The binder covered a surface of short strands and connecting loops on a DUF3060 domain-containing protein from Sphingomonas. The patch was rich in glycine and alanine, which leave backbone within reach, and was dotted with acidic side chains.

Target sequence: MRDVRKLTLMILAPIAAGWAIPAQAQTEFSGAGETSEIHCDGGSVQVEGADNTLVIHGPCKSLSVAGASNRITIALDAQSAIRVEGADNEIRWSAPGKARPKLSVTGAGNRVSRQP

Starting antibody Fv: VH: QVQLQHSGGGLEQPGGSLRISCAASGFTVSDYAMSWVRQAPGKGLQWVSTINSNGDRIHYADSVRGRFTVSRDTSKNMVYLQMNSLRVEDTALYYCVKEQGRDRFWGQGTLVTVSS VL: DIQMTQSPATLSVSPGETVTLSCRASQSVSRNLAWYRHKAGQAPMILVSGASTRASGAPARFSGSGYGTEFTLTITSLQSEDFAVYYCLQYFSSLDTFGQGTKVEVK

Residues were numbered sequentially along each chain, not by an antibody scheme. All structures and changes in binding came from computation, not measurement.

## Variant 1

Heavy-chain Y32→R + light-chain F92→H replaced two aromatic residues. Y32 had no steady target contact, whereas F92 lay against target A66, G67, E85 and G86 and shared a backbone hydrogen bond with A68. Under these mutations, the interface was predicted to become far weaker than in the starting design. No reliable pose emerged. Histidine may have been too polar for that flat patch, although its effect was not isolated.

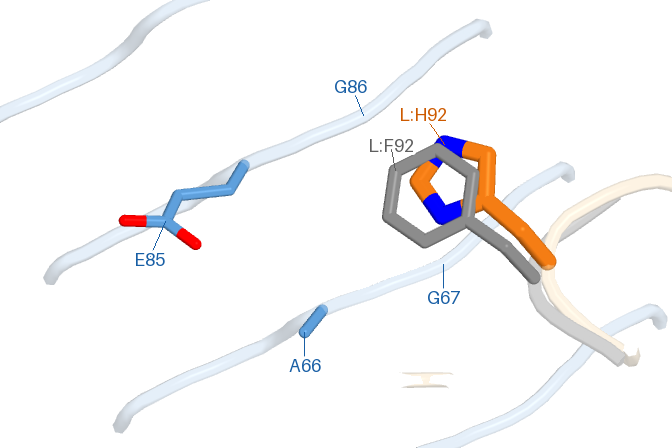
Light-chain F92→H beside target A66, G67, E85 and G86, with the old side chain gray, the new one orange and target residues blue. Each close-up shows one of several predicted models, with close polar atoms joined by dashes; some don't hold up in repeat predictions, and the text doesn't count them.

## Variant 2

In heavy-chain G101→N + light-chain S93→V, the glycine's backbone had hydrogen-bonded to target E34, while the serine had only grazed target A50 and A68. With both in place, modelled engagement was far worse than for the starting design. The binder could not be placed with confidence, perhaps because CDR-H3 needed a backbone shape that glycine adopts most easily.

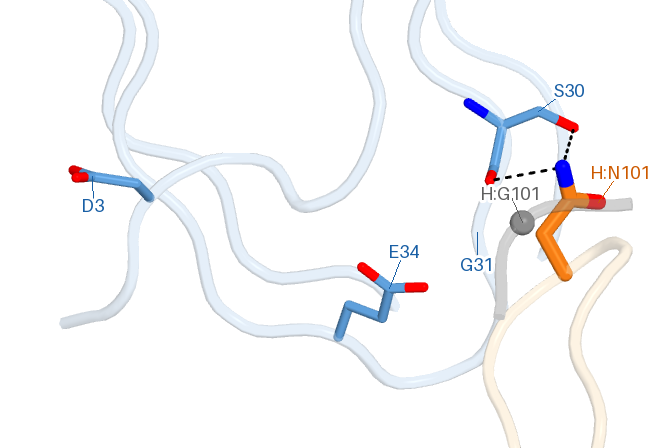
Heavy-chain G101→N with target D3, S30, G31 and E34.

## Variant 3

Heavy-chain S53→N + light-chain R31→L changed a serine hydrogen-bonded to the backbone of target G33 and an arginine that brushed target Q46 and E48. This variant lost much of the starting design's predicted affinity. Its binding position was uncertain, and the old contacts did not reveal which mutation was responsible.

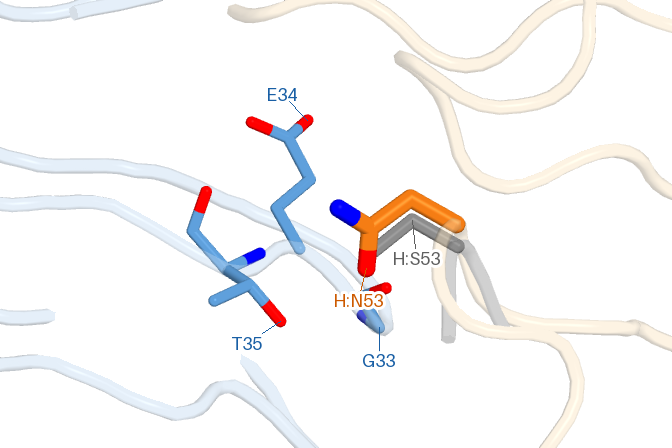
Heavy-chain S53→N, laid onto the earlier pose, with target G33, E34 and T35.

## Variant 4

Heavy-chain S53→N + E99→L paired the same mutation beside target G33 with one in CDR-H3, where the glutamate rested on target A32. Under this pair, the interface was predicted to become stronger, and the variant became the current lead.

Heavy-chain N53 kept the backbone bond to target G33, packed against G33 and E34, and hydrogen-bonded to T35. Heavy-chain L99 still covered target A32, plausibly suiting its methyl group better than a charged side chain had. Heavy-chain D56 lost its salt bridge to target R71. Neither mutation could be credited alone, but the result suggested that losing light-chain R31, a positive charge near target E48, had hurt variant 3.

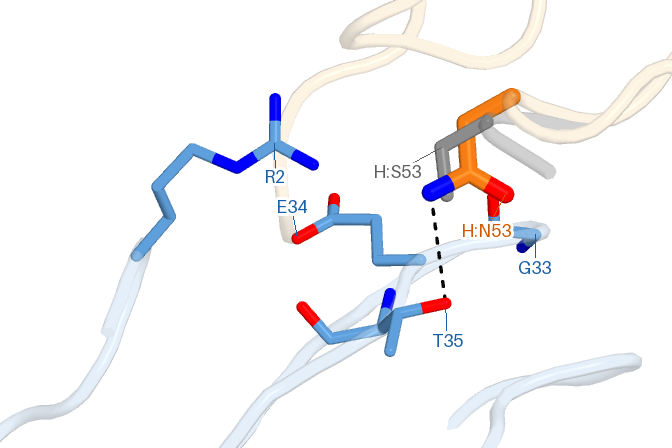
Heavy-chain S53→N with target R2, G33, E34 and T35.

## Variant 5

Heavy-chain G101→N + R102→K altered neighbours in CDR-H3. The glycine's backbone bonded to target D3 and E34, and the arginine formed a salt bridge with target E48 while lying near the like-charged R5. With these mutations in place, predicted engagement was far worse than for the current lead. No dependable complex formed in the model, so keeping a positive charge was apparently not enough for this loop.

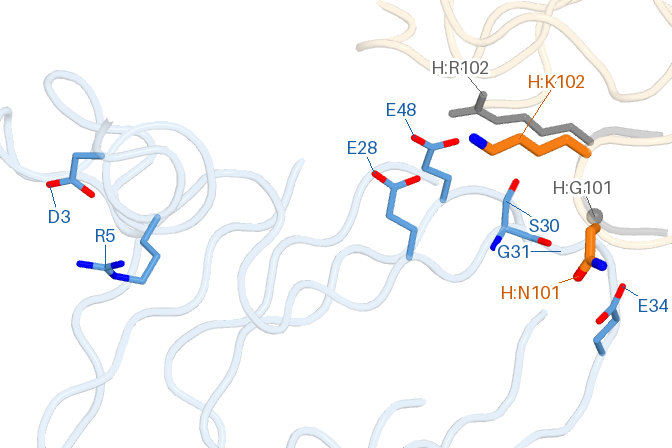
Heavy-chain G101→N + R102→K with target D3, R5, E34 and E48.

## Variant 6

Heavy-chain R104→K + light-chain Y91→P replaced an arginine that scarcely reached target A32 and a tyrosine that packed against and hydrogen-bonded to target E48. The variant was computed to lose much of the current lead's affinity. Its pose was unresolved. Proline could not have supplied the tyrosine's hydrogen bond and may also have bent CDR-L3.

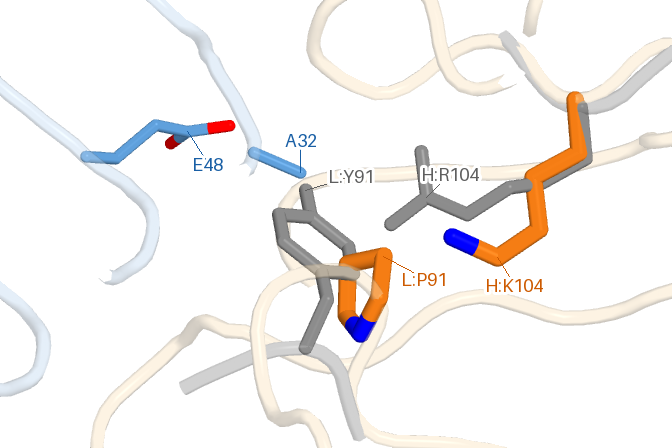
Heavy-chain R104→K + light-chain Y91→P, laid onto the earlier pose, with target A32 and E48.

## Variant 7

This variant combined heavy-chain A33→F + N54→S + R57→E with light-chain N32→I. In the heavy chain, A33 skimmed target A32 and G33, N54 bonded to target T35, and R57 formed a salt bridge with target D51 and bonded to the S69 backbone, close to R71. Light-chain N32 bonded to the backbone of target A66.

Under these mutations, the interface was predicted to become far weaker than the current lead's. No convincing pose was found. Placing a negative charge beside target D51 was one likely cause among several.

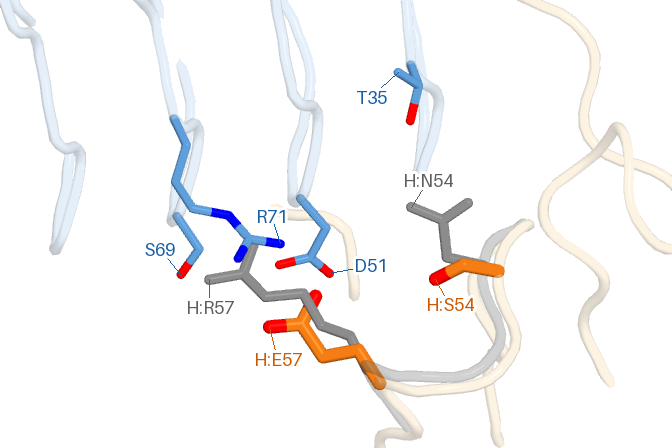
Heavy-chain N54→S + R57→E, laid onto the earlier pose, with target T35, D51, S69 and R71.

## Variant 8

Heavy-chain G101→R + light-chain Y91→H changed the glycine bonded to target D3 and E34 and the tyrosine bonded to target E48. With both in place, modelled engagement was worse than for the current lead.

Heavy-chain R101 lay against target F29 and added a salt bridge to its backbone bond with E34, but lost the bond to D3. Light-chain H91 left target E48 and only brushed S30, G49 and A50. Light-chain R31 gained packing on target E48, and light-chain N32 a bond to the target G49 backbone. The new contacts apparently did not repay the losses.

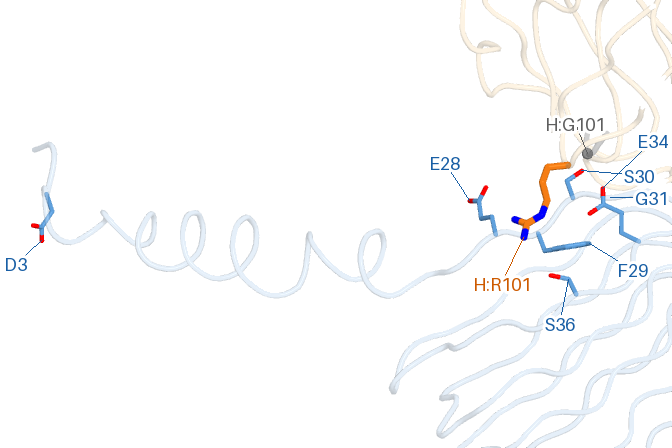
Heavy-chain G101→R with target D3, F29, S30 and E34.

## Variant 9

Heavy-chain Y32→L + R57→S came with light-chain Y91→F + S94→R. Heavy-chain Y32 grazed target R2, and heavy-chain R57 contacted target D51, S69 and R71. Light-chain Y91 and S94 hydrogen-bonded to target E48 and D51, respectively. The variant's predicted affinity fell far below the current lead's. It had no trustworthy pose, possibly because several polar contacts to these acids were disturbed together.

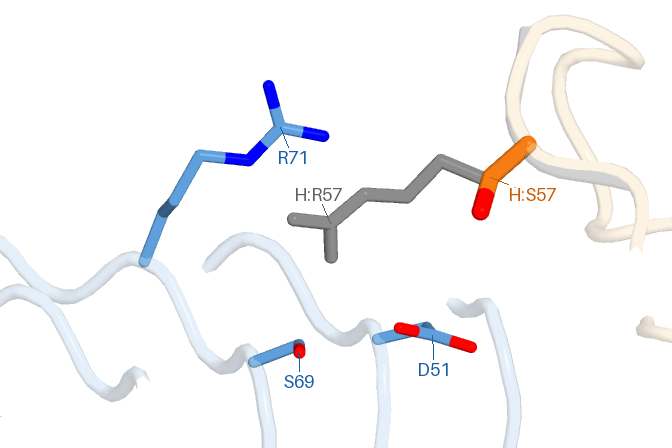
Heavy-chain R57→S, laid onto the earlier pose, with target D51, S69 and R71.

## Variant 10

Heavy-chain D31→R + G101→H accompanied light-chain S30→Y + S94→Y. The aspartate lightly touched target R2, the glycine bonded to target D3 and E34, and the serines bonded to target E85 and D51, respectively. Under this set, the interface was expected to become far weaker than the current lead's. The binder's placement was uncertain. Enlarging so many side chains may have crowded a closely fitting surface.

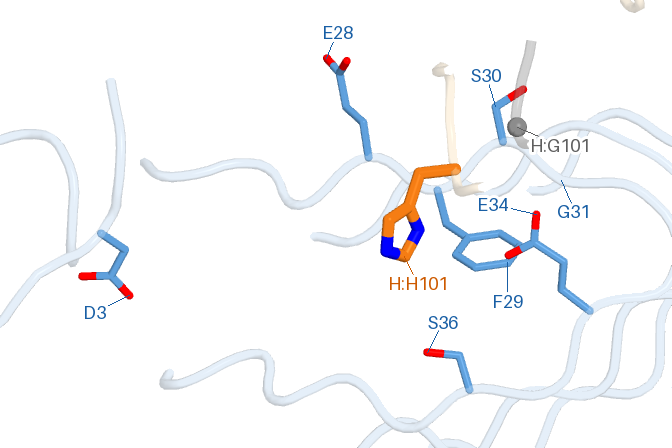
Heavy-chain G101→H with target D3, F29, S30 and E34.

## Variant 11

Light-chain N32→A + F92→V shortened the asparagine bonded to the target A66 backbone and the phenylalanine covering target A66, G67, E85 and G86. With these in place, computed engagement was far worse than for the current lead. No clear binding position resulted. Together with variant 1, this suggested that the glycine-rich patch favored a broad, nonpolar ring.

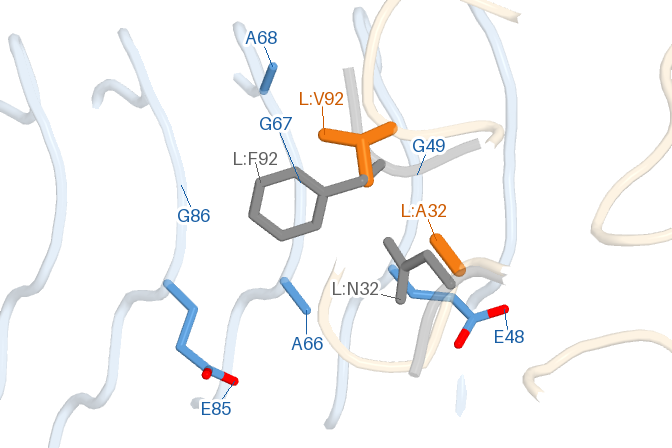
Light-chain N32→A + F92→V, laid onto the earlier pose, with target E48, A66, G67, E85 and G86.

## Variant 12

Heavy-chain R57→S + light-chain R31→H removed one arginine paired with target D51 and another at the edge of target Q46 and E48. The variant lost much of the current lead's predicted affinity. No pose could be trusted. As in variants 3, 7 and 9, losing an arginine beside a target acid was a plausible cause.

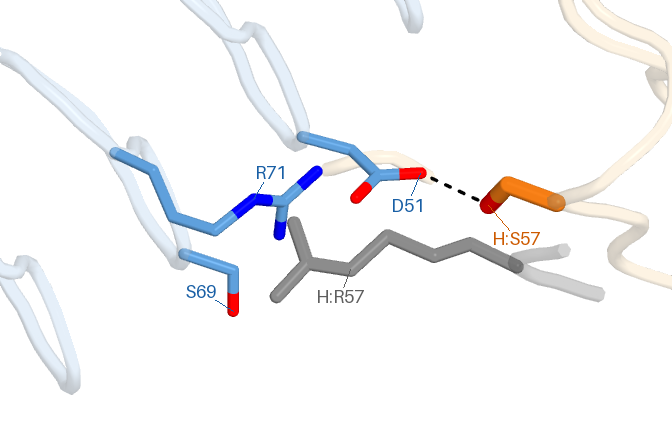
Heavy-chain R57→S with target D51, S69 and R71.

## Variant 13

Heavy-chain N53→G + G101→Y replaced the asparagine spanning target G33, E34 and T35 and the glycine bonded to target D3 and E34. Under this pair, the modelled interface became far weaker than the current lead's. The complex was poorly defined, perhaps because both loops holding the strand around target E34 had been disturbed.

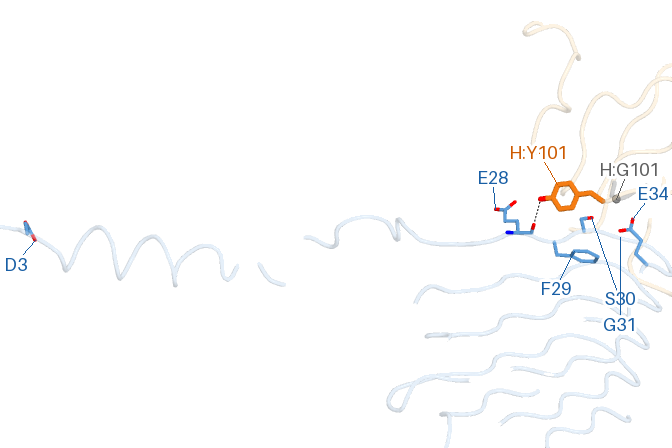
Heavy-chain G101→Y with target D3, F29, S30 and E34.

## Variant 14

Heavy-chain G101→D + R102→H changed the glycine bonded to target D3 and E34 and the arginine paired with target E48. With both in place, predicted engagement was far worse than for the current lead. No reliable arrangement emerged. Aspartate probably faced repulsion from nearby acids, and a mostly neutral histidine would have been a poor salt-bridge partner.

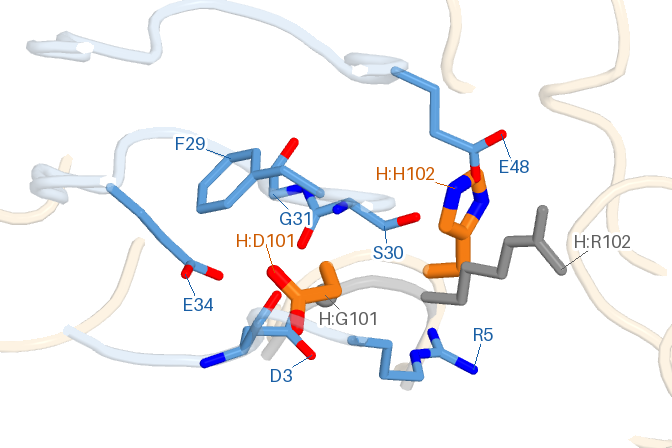
Heavy-chain G101→D + R102→H, laid onto the earlier pose, with target D3, R5, E34 and E48.

## Variant 15

Heavy-chain V29→F + light-chain N32→L replaced a valine without steady target contact and the asparagine bonded to the target A66 backbone. The variant gained predicted affinity and became the current lead.

Light-chain L32 traded that bond for packing against target E48 and A66, while light-chain Y91 stopped packing on E48. Heavy-chain F29 made no steady contact but may have shifted CDR-H1, since heavy-chain Y32 and A33 now rested on target E34 and G33, respectively. Leucine's shape may have suited light-chain position 32 better than isoleucine or alanine, but each was tried alongside different mutations.

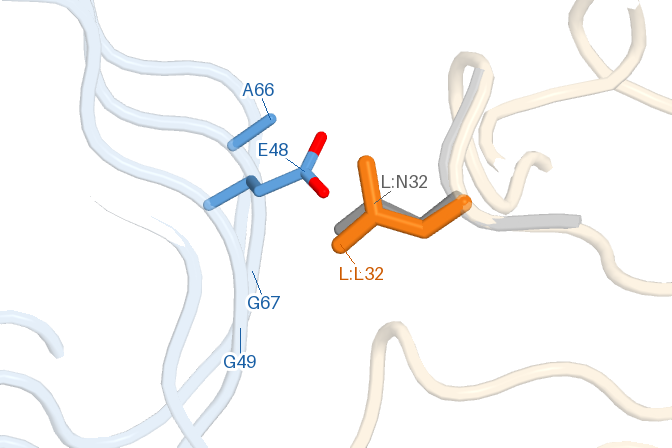
Light-chain N32→L with target E48, G49, A66 and G67.

## Variant 16

Heavy-chain N54→S + D103→Y joined light-chain S94→L + L95→P. In the current lead, only S94 among these had a steady contact, a hydrogen bond to target D51. Under these mutations, the interface was predicted to become stronger, and all four were kept.

Light-chain L94 lay against target A50 and D51, while the other new residues made no steady contact. Heavy-chain R102 gained a backbone bond to target S30, and light-chain S30 and F92 gained packing on target E85 and A68, respectively. Heavy-chain D31 lost a salt bridge to target R2. At target D51, heavy-chain R57 lost a bond to the backbone and heavy-chain H59 its packing. Leucine may have fitted where arginine and tyrosine were too bulky, though the other mutations could have helped by reshaping loops.

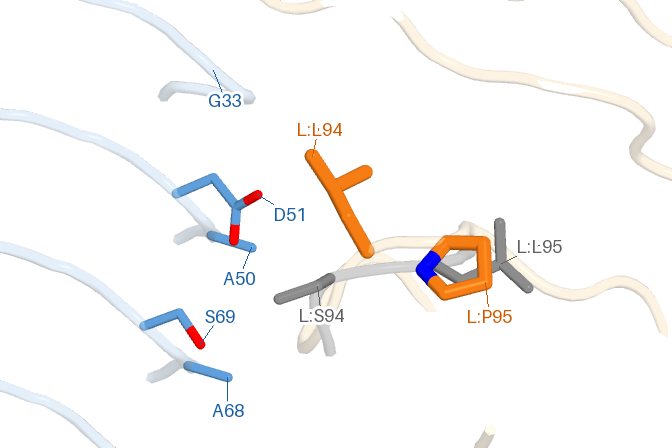
Light-chain S94→L + L95→P with target G33, A50, D51, A68 and S69.

## The resulting design

Variant 16 was the best overall, with a confidently modelled interface and far better predicted binding than the start. It carried heavy-chain V29→F + S53→N + N54→S + E99→L + D103→Y and light-chain N32→L + S94→L + L95→P.

Final sequences: VH: QVQLQHSGGGLEQPGGSLRISCAASGFTFSDYAMSWVRQAPGKGLQWVSTINNSGDRIHYADSVRGRFTVSRDTSKNMVYLQMNSLRVEDTALYYCVKLQGRYRFWGQGTLVTVSS VL: DIQMTQSPATLSVSPGETVTLSCRASQSVSRLLAWYRHKAGQAPMILVSGASTRASGAPARFSGSGYGTEFTLTITSLQSEDFAVYYCLQYFSLPDTFGQGTKVEVK

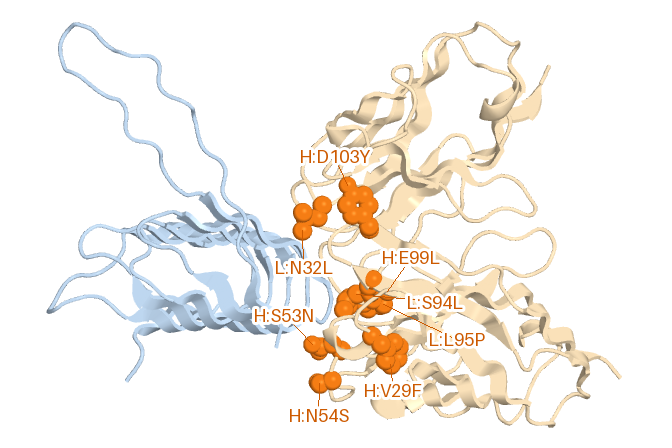
The final complex, with the target pale blue, the binder pale orange and side chains that differ from the start as orange spheres.

No mutation was tested alone, so the preferences at each position remained inferences. The predictions favored nonpolar side chains over the target's alanines and glycines: light-chain F92 on target G67, A68 and G86, and leucines at heavy-chain 99, light-chain 32 and light-chain 94 on target A32, A66 and A50, respectively.

They also favored arginines opposite acids, with heavy-chain R57 at target D51 and both heavy-chain R102 and light-chain R31 at target E48. Hydrogen bonds completed the interface, from heavy-chain N53 to target G33 and T35, heavy-chain H59 to target D51, the heavy-chain G101 backbone to target E34, and light-chain S30 and Y67 to target E85.

The predictions argued against removing those arginines, shrinking light-chain F92 or replacing light-chain Y91. Most consistently, they favored glycine at heavy-chain 101, where every variant with a side chain had weaker predicted binding, even the one that added a salt bridge.